# Residue swaps in a minibinder against putative DNA repair protein RecO

The target was the putative DNA repair protein RecO from Bacillota.

Target sequence: MKKLNGGFNIPAIVISRKKHKLYSVFTFITPSLGLIRASIPHKRMMTMRNSSYLRPFSAMYITVVPDGEYVNVTQIDGSYVVESLDVNLDNIAYAAVASELIQELFAMYDVDRKVFDTVVNYSKQIRRRNVQLGTIMLGWQLLSLAGVVPSANAFSHQDGIDPFWIQVKETTNLSISRSVKVGLPQILAYQWGEDTPIELPKTIWKELEKLLFAYCEQEIGKPLQSVKFLNSII

Starting binder sequence: GIWRFGTEENDTGDTSSASQTPEEIEAILQRRLAAAKAKLAADPGDQDAREAIAQLRQLLSFFPGADVDDDD

The two are predicted to dock like this:
């Protein structure tokens, strides 16, 4: 493939920004390159068209030129999702959980279109939906895509389900209610944007959240800093 | 109660901090960031402070004008 005009124009979603004094390092998720990192000088951001879209869970097209372990973003070409989520403390705390899970569960440059599509769908829905519940649903779907939770299809066929629940109990040391076992397959099968809601008792959503965080920490092998913050404000 | 995720007007959840403006939230995060930086300066081996700084910067990235630079 010939490199024309010095780069590739690809869809992307901002996952995180790490600010330094003179530049920021952005992590994007992309369908064709997986997770990528780009360093953008702040002076350049001030003059770059559409740089206001460089916020977590904003979607856009970017033009990138590979440069070692980083890519250079030369252009930002608009966004599928222009508006940010409502900025309140709970919403940004949960969105930070989503950001951390994406980055911990999936490797840089590991291409998986289903992961990208799921993150796109989450980012579109959380502007108009409850961010806490959307994040719980995203987290479980991401674990399934990462291969550590059975797929919705496996639950339908009772394939590997008993060993999974045994493993979850052993690793998290949490009681797992029958209602959680019924609710999880619904979350895994959910198609974002459908009219049929996911309805569960408040206590079951809270159990699913607690189990999600504990199981993620066990599978990742370290505490989640975003969860630590979330617990400090609740 | 039953919580639901479905349509914008029918979504329910228990969490709300809607009484604070984005500017007030940014100010809270900046104060926490300054406090964590002071802890780390007093004890460079304070891993809790180091982790708090990283997390607070991530949260501040939701605010377009929030820039408390650190050269690390």
């Amino acid at each position: 493939m010939k490199k024309l005009n010095g780069g590739f124009n690809i869809p992307a979603i901002v996952i995180s920004r790490k600010k330094h004094k003179l530049y920021s390092v952005f992590t994007f998720i992309t369908p064709s390159l997986g997770l990528i990192r780009a360093s953008i000088p702040h002076k350049r951001m001030m003059t770059m068209r559409n740089s206001s879209y460089l916020r977590p869970f904003s979607a856009m097209y970017i033009t990138v030129v590979p440069d070692g372990e980083y890519v250079n973003v030369t252009q930002i070409d608009g966004s599928y999702v222009v508006e940010s989520l409502d900025v309140n403390l709970d919403n940004i705390a949960y969105a930070a959980v989503a950001s951390e899970l994406i980055q911990e569960l999936f490797a840089m440059y590991d291409v998986d279109r289903k992961v990208f599509d799921t993150v796109v769908n989450y980012s579109k829905q959380i502007r108009r939906r409850n961010v806490q519940l959307g994040t719980i649903m995203l987290g479980w779907q991401l674990l399934s895509l990462a291969g550590v939770v059975p797929s919705a299809n496996a639950f339908s066929h009772q394939d590997g389900i008993d060993p999974f629940w045994i493993q979850v109990k052993e690793t998290t040391n949490l009681s797992i209610s029958r209602s959680v076992k019924v609710g999880l397959p619904q979350i895994l099968a959910y198609q974002w944007g459908e009219d049929t809601p996911i309805e569960l008792p408040k206590t079951i959503w809270k159990e699913l959240e607690k189990l999600l965080f504990a199981y993620c920490e066990q599978e990742i092998g370290k505490p989640l800093q975003s969860v630590k913050f979330l617990n400090s404000i609740i | 109660g039953i919580w639901r995720f479905g349509t914008e007007e029918n979504d329910t959840g228990d969490t709300s901090s809607a009484s604070q403006t984005p500017e007030e939230i940014e100010a809270i995060l900046q104060r926490r960031l300054a406090a964590a930086k002071a802890k780390l300066a007093a004890d460079p081996g304070d891993q809790d402070a180091r982790e708090a700084i990283a997390q607070l910067r991530q949260l501040l990235s939701f605010f377009p004008g929030a820039d408390v630079d650190d050269d690390d």

All structures, and all gains, losses and neutral effects described here, are computational estimates rather than measurements.

## Round 1: Asp71Glu

Asp71Glu was predicted to be tolerated, and the starting design remained the parent. In the binder's tail, Asp71 had grazed target Lys21, whereas the longer glutamate rested against His20. Binder Leu29, Arg32 and Glu51 lost contacts without evident cost.

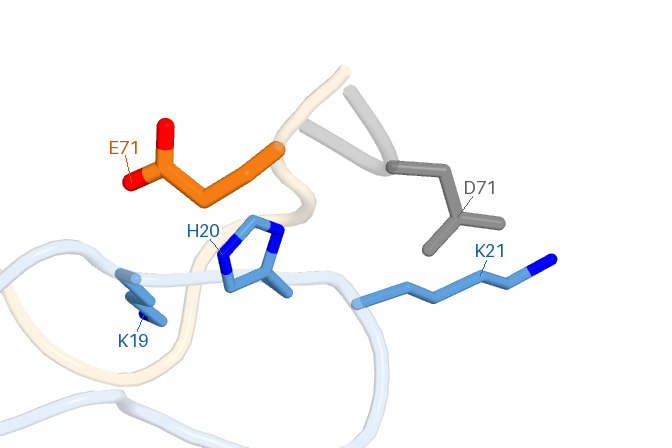
Asp71Glu, with the old binder overlaid on the new pose, the old side chain gray, the new one orange, and target Lys19, His20 and Lys21 blue. These views use one predicted model apiece and draw its polar contacts as dashes; the discussion ignores those that don't recur across predictions.

## Round 2: Glu8Trp

The loop swap Glu8Trp left predicted binding about the same and was not kept. Glutamate had lain against target Arg128, but tryptophan only skimmed Arg128 and Arg129, suggesting that the large ring found nowhere to settle.

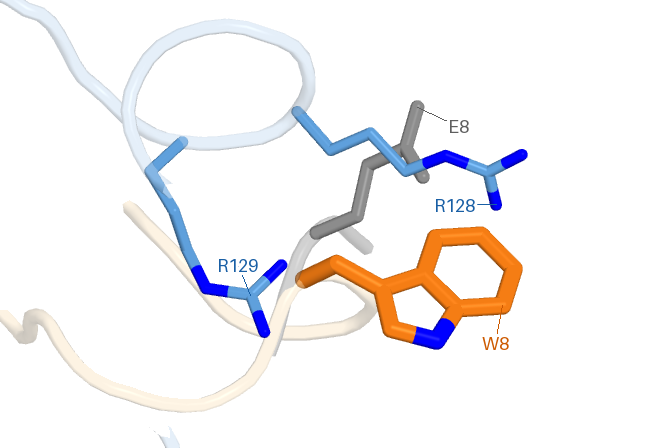
Glu8Trp beside target Arg128 and Arg129.

## Round 3: Phe62Met

Predicted binding was weaker with Phe62Met, in the second helix, so phenylalanine stayed. Its ring had contacted target Pro56, Leu85, Ile92 and Ala95; methionine exchanged Leu85 for Ala96. A rigid ring may fill this nonpolar patch better than a flexible chain.

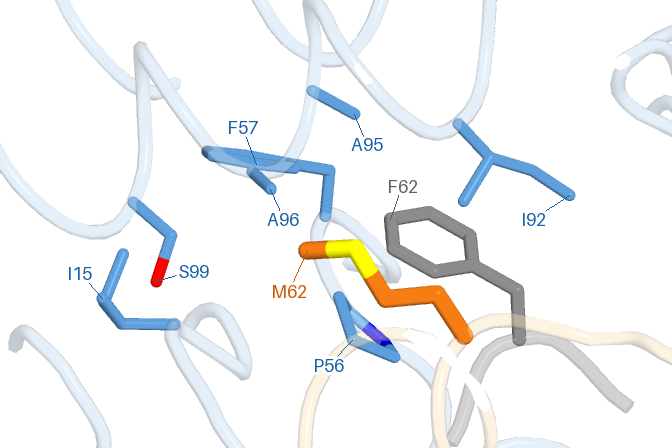
Phe62Met among target residues including Pro56, Ile92, Ala95 and Ala96.

## Round 4: Asp14Gly

Asp14Gly was expected neither to help nor to hurt, and was set aside. This loop position lay at the fringe of target Gln132 before and after, with glycine also brushing Asn130. Binder Gly13 and Thr15 gained backbone hydrogen bonds to the target, without net benefit.

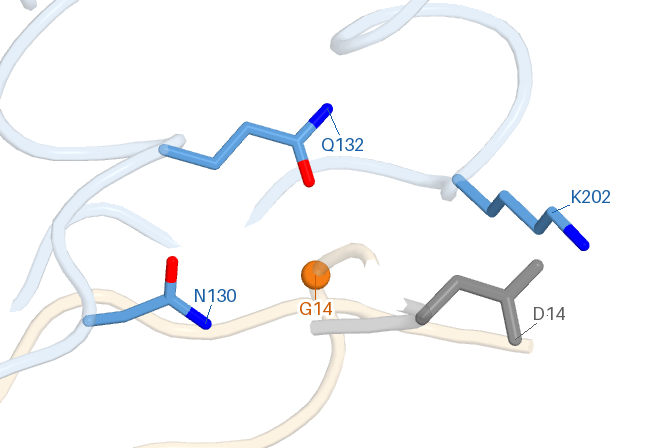
Asp14Gly near target Asn130, Gln132 and Lys202.

## Round 5: Arg4His

Arg4His, in the binder's strand, was predicted to be neutral, leaving the parent unchanged. Histidine still lay against target Glu199 but lost arginine's salt bridge to it, so that charge pair appeared dispensable.

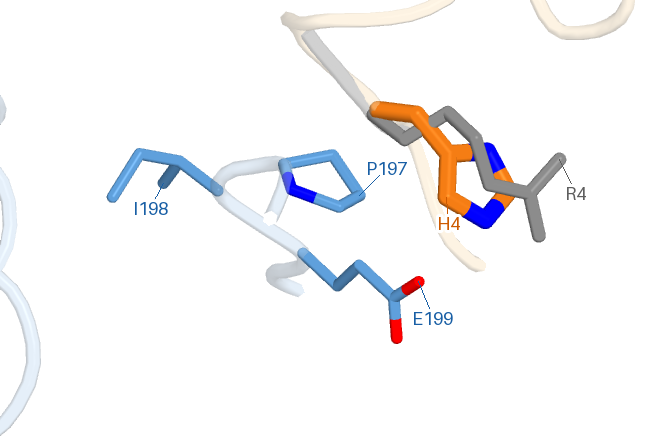
Arg4His alongside target Pro197, Ile198 and Glu199.

## Round 6: Ser61Asp

With Ser61Asp the design was about as likely to bind, by the model, and serine was retained. In the second helix, aspartate preserved the contact with target Pro56 and also reached Arg17, though approaching that positive residue brought no clear advantage.

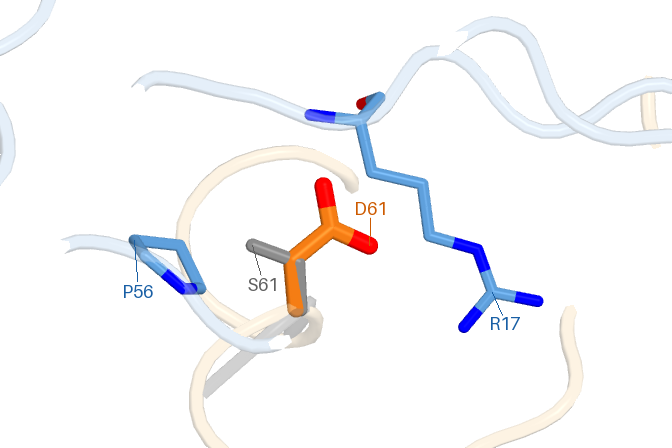
Ser61Asp with target Arg17 and Pro56.

## Round 7: Phe5Val

The strand swap Phe5Val was predicted to be tolerated but was not adopted. Phenylalanine had nestled among target Arg129, Leu133, Gly134, Met137, Tyr190 and Trp192, while valine touched Leu133, Met137 and Trp205. The backbone hydrogen bond to target Ile198 survived, and valine's preference for strands may have offset its smaller size.

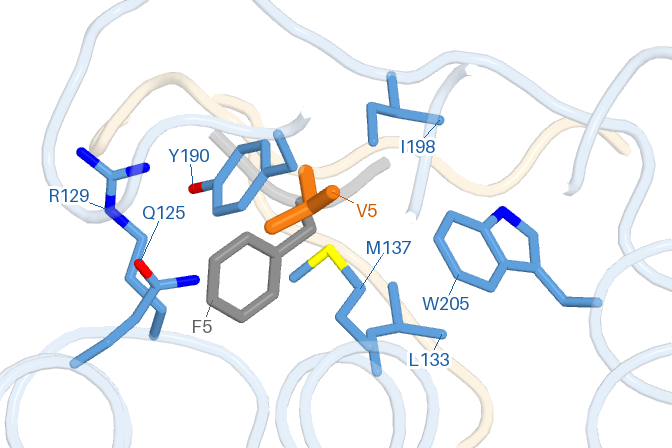
Phe5Val amid target residues including Leu133, Met137, Ile198 and Trp205.

## Round 8: Phe5Leu

Phe5Leu made little difference to predicted binding, and the parent stood. Of the ring's target partners, leucine kept Arg129, Met137 and Tyr190, along with the backbone bond to Ile198. The pocket again seemed to accept a smaller hydrophobic residue.

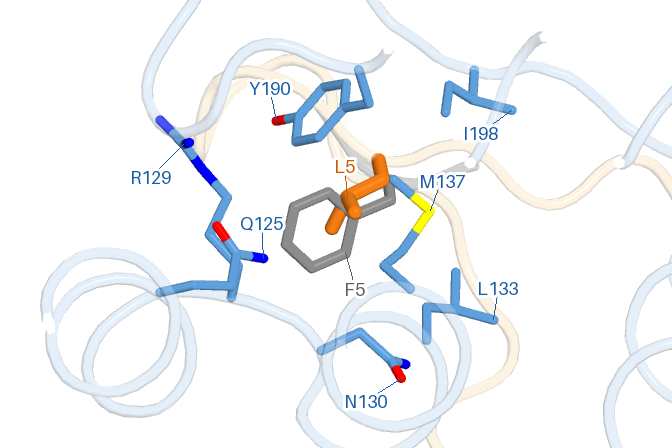
Phe5Leu amid target residues including Arg129, Met137, Tyr190 and Ile198.

## Round 9: Phe5Tyr

Phe5Tyr was predicted to be advantageous, and this variant became the parent. Tyrosine retained all of phenylalanine's contacts and added target Trp205. Because valine had also reached Trp205, the benefit may have come from extending the fit while keeping the aromatic ring. Binder Gln58 and Pro64 also gained contact with target Ser16 and Arg55, respectively.

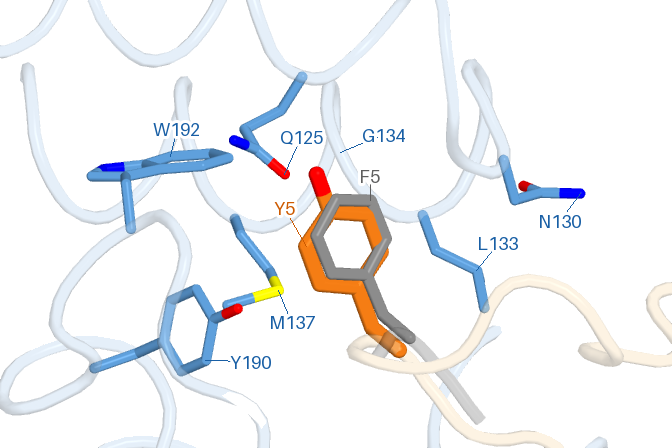
Phe5Tyr amid target residues including Leu133, Met137, Tyr190 and Trp192.

## Round 10: Phe63Tyr

Predicted binding was stronger with Phe63Tyr, which was carried forward alongside Tyr5. In the loop after the second helix, phenylalanine had pressed against target Val87 and Ile92, whereas tyrosine only brushed Lys19 and Ile92. This looser contact did not explain the gain. New hydrogen bonds elsewhere may have contributed, from binder Gln20 to the backbone of target Val87 and Leu89, and from binder Asp11 to that of Asn130.

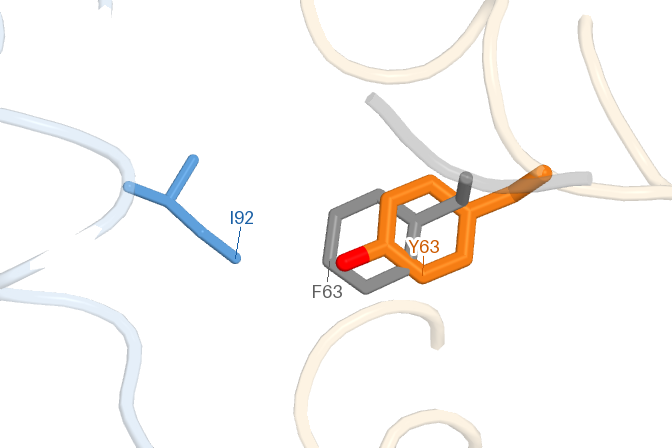
Phe63Tyr near target Ile92, with the old binder overlaid on the new pose.

## Round 11: Ile2Tyr

Ile2Tyr was expected to have little effect and was not retained. Either residue lay along target Glu199, Leu200 and Pro201, so a ring at this strand position found no additional partner.

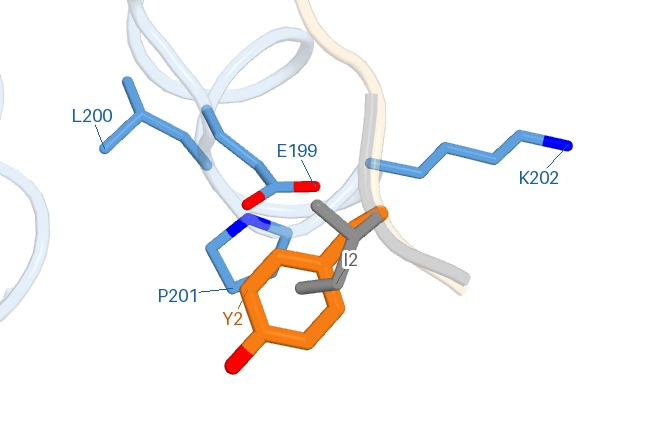
Ile2Tyr alongside target Glu199, Leu200, Pro201 and Lys202.

## Round 12: Leu56Tyr

Leu56Tyr was predicted to be severely damaging and was rejected. Both side chains met target Phe229 from the second helix, but binder Ser61 lost contact with target Lys19, and binder Phe62 with target Val14 and Ser16. The bulkier, more polar tyrosine may have disturbed how the helix sat.

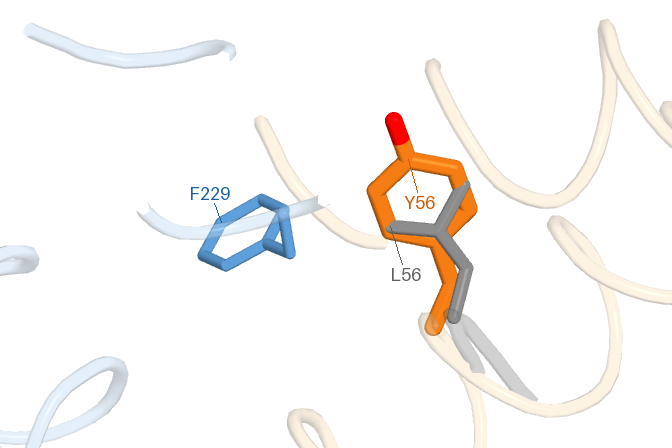
Leu56Tyr beside target Phe229.

## Round 13: Glu51Asn

Predicted binding held steady with Glu51Asn, and the parent was unchanged. This second-helix position still touched target Gln225 but gave up its hydrogen bond there and its salt bridge to Lys228. A new salt bridge between binder Asp11 and target Arg129 may have compensated. The Ser61 and Phe62 contacts lost with Leu56Tyr vanished here too, so their loss alone was unlikely to explain that penalty.

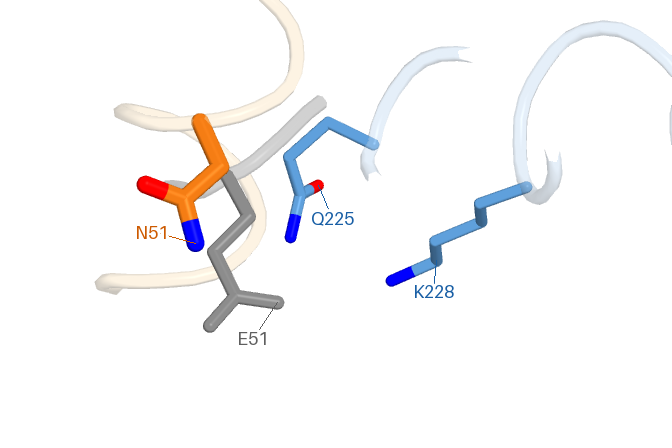
Glu51Asn with target Gln225 and Lys228.

## Round 14: Gln20Met

The loop swap Gln20Met was predicted to be tolerated and went no further. Methionine, lacking glutamine's amide, lost the hydrogen bond to the backbone of target Leu89, as well as the contact with Asn88. The main-chain bond to target Val87 persisted and perhaps sufficed.

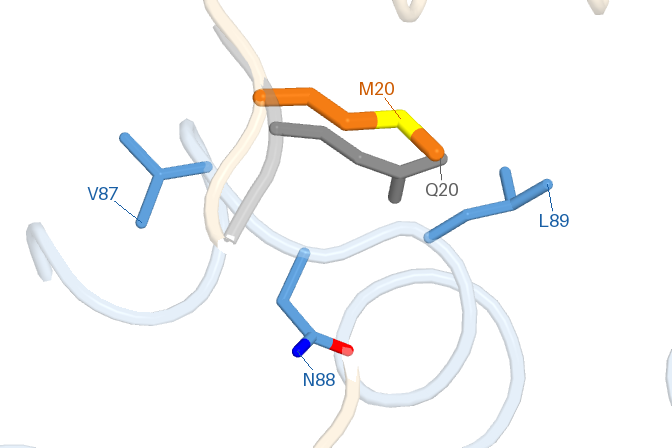
Gln20Met beside target Val87, Asn88 and Leu89.

## Round 15: Gly6Tyr

By the model, Gly6Tyr left the design no more or less likely to bind, so glycine stayed. Just beyond the binder's strand, tyrosine maintained the backbone hydrogen bond to target Arg129 and added contact with Pro197, which apparently counted for little.

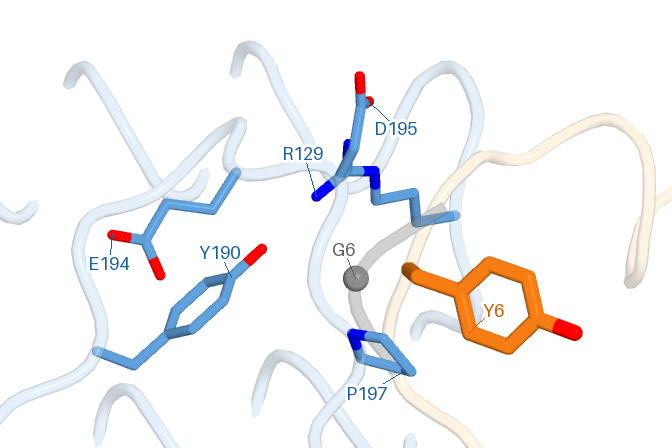
Gly6Tyr near target residues including Arg129 and Pro197.

## Round 16: Ser61Glu

Ser61Glu was expected to hurt and was discarded. In this parent, serine touched target Arg17 and Lys19 and made backbone-involving hydrogen bonds with Arg17. Glutamate touched Arg17 and Pro56, replacing those bonds with a salt bridge to Arg17, while binder Asp11 and Phe62 also lost hydrogen bonds. Since aspartate had been tolerated, albeit in an earlier parent, length may have mattered more than charge.

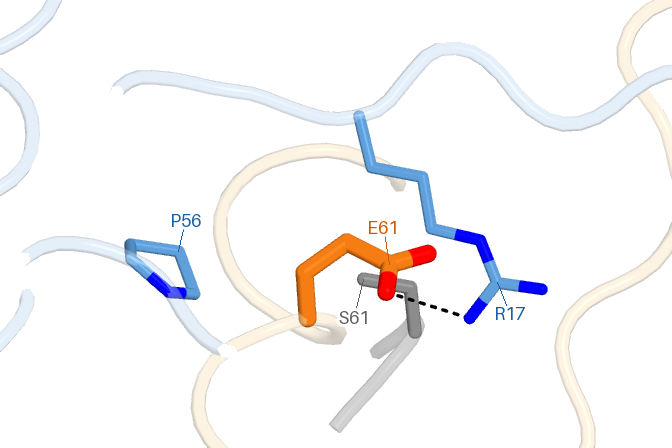
Ser61Glu near target Arg17 and Pro56, with the old binder overlaid on the new pose.

## Round 17: Gly6Leu

Gly6Leu was predicted to be neutral and was not taken forward. Leucine kept glycine's backbone bond to target Arg129 and reached Asp195 and Pro197. As with tyrosine, there seemed to be room for a side chain but little need for one.

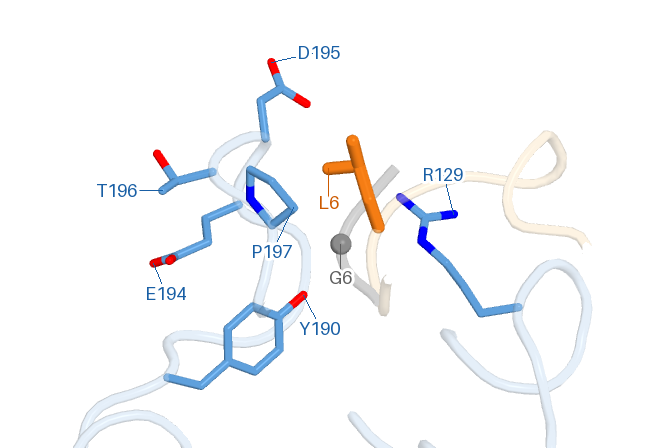
Gly6Leu near target residues including Arg129, Asp195 and Pro197.

## Round 18: Tyr63Val

Tyr63Val made the design more likely to bind, by the model, and was kept. Tyrosine had skimmed target Lys19 and Ile92; valine was similarly marginal against Arg55 and Ile92. Binder Thr7, Arg32 and Gln55 gained contact with target Pro197, Phe229 and Ser226, respectively, while binder Ser61 let go of target Arg17. A smaller residue may have let the binder settle differently, but its own contacts did not explain the result.

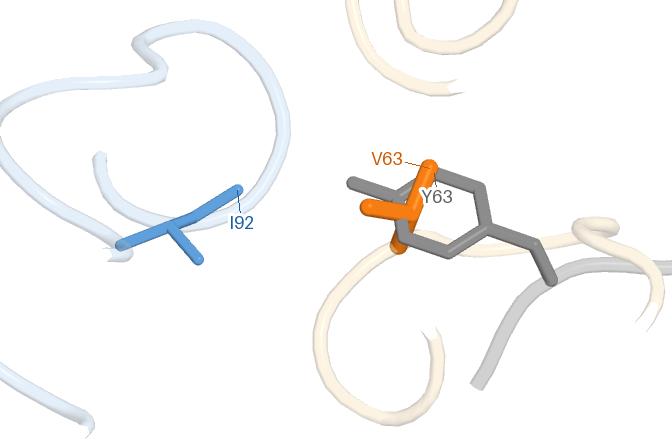
Tyr63Val near target Ile92, with the old binder overlaid on the new pose.

## Phe5Tyr with Phe63Val

The best design overall differed from the start by Phe5Tyr and Phe63Val. Its predicted binding was far stronger, and its interface was modelled with confidence.

Final binder sequence: GIWRYGTEENDTGDTSSASQTPEEIEAILQRRLAAAKAKLAADPGDQDAREAIAQLRQLLSFVPGADVDDDD

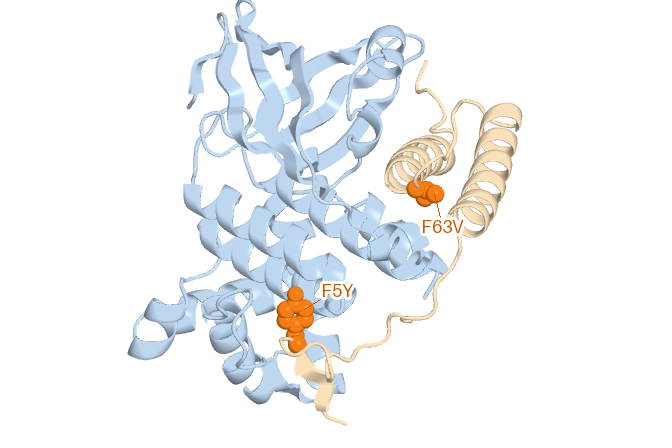
The final complex, with the target pale blue, the binder pale orange, and the Phe5Tyr and Phe63Val side chains as orange spheres.

## What the predictions favored

The predictions favored an N-terminal strand segment paired through its backbone with target Ile198, Leu200 and Lys202. From it, binder Trp3, which was never varied, lay against target Leu133 and Trp205, and position 5 entered the pocket around target Met137 and Tyr190. Tyrosine did best there, with phenylalanine, leucine and valine roughly equivalent to one another.

The binder's helices covered a separate, largely nonpolar surface, with Leu29, Leu56 and Leu59 against target Phe229, and Phe62 against target Pro56, Ile92 and Ala95. The model preferred leucine to tyrosine at binder position 56 and an aromatic ring to methionine at 62. At 63 it favored compact valine over tyrosine, and tyrosine over phenylalanine.

The swaps tried at binder positions 2, 4, 6, 8, 14, 20, 51 and 71 changed little, and individual salt bridges were a poor guide to predicted binding. The changes to avoid, by these predictions, were Ser61Glu, Phe62Met and above all Leu56Tyr, all in the second helix.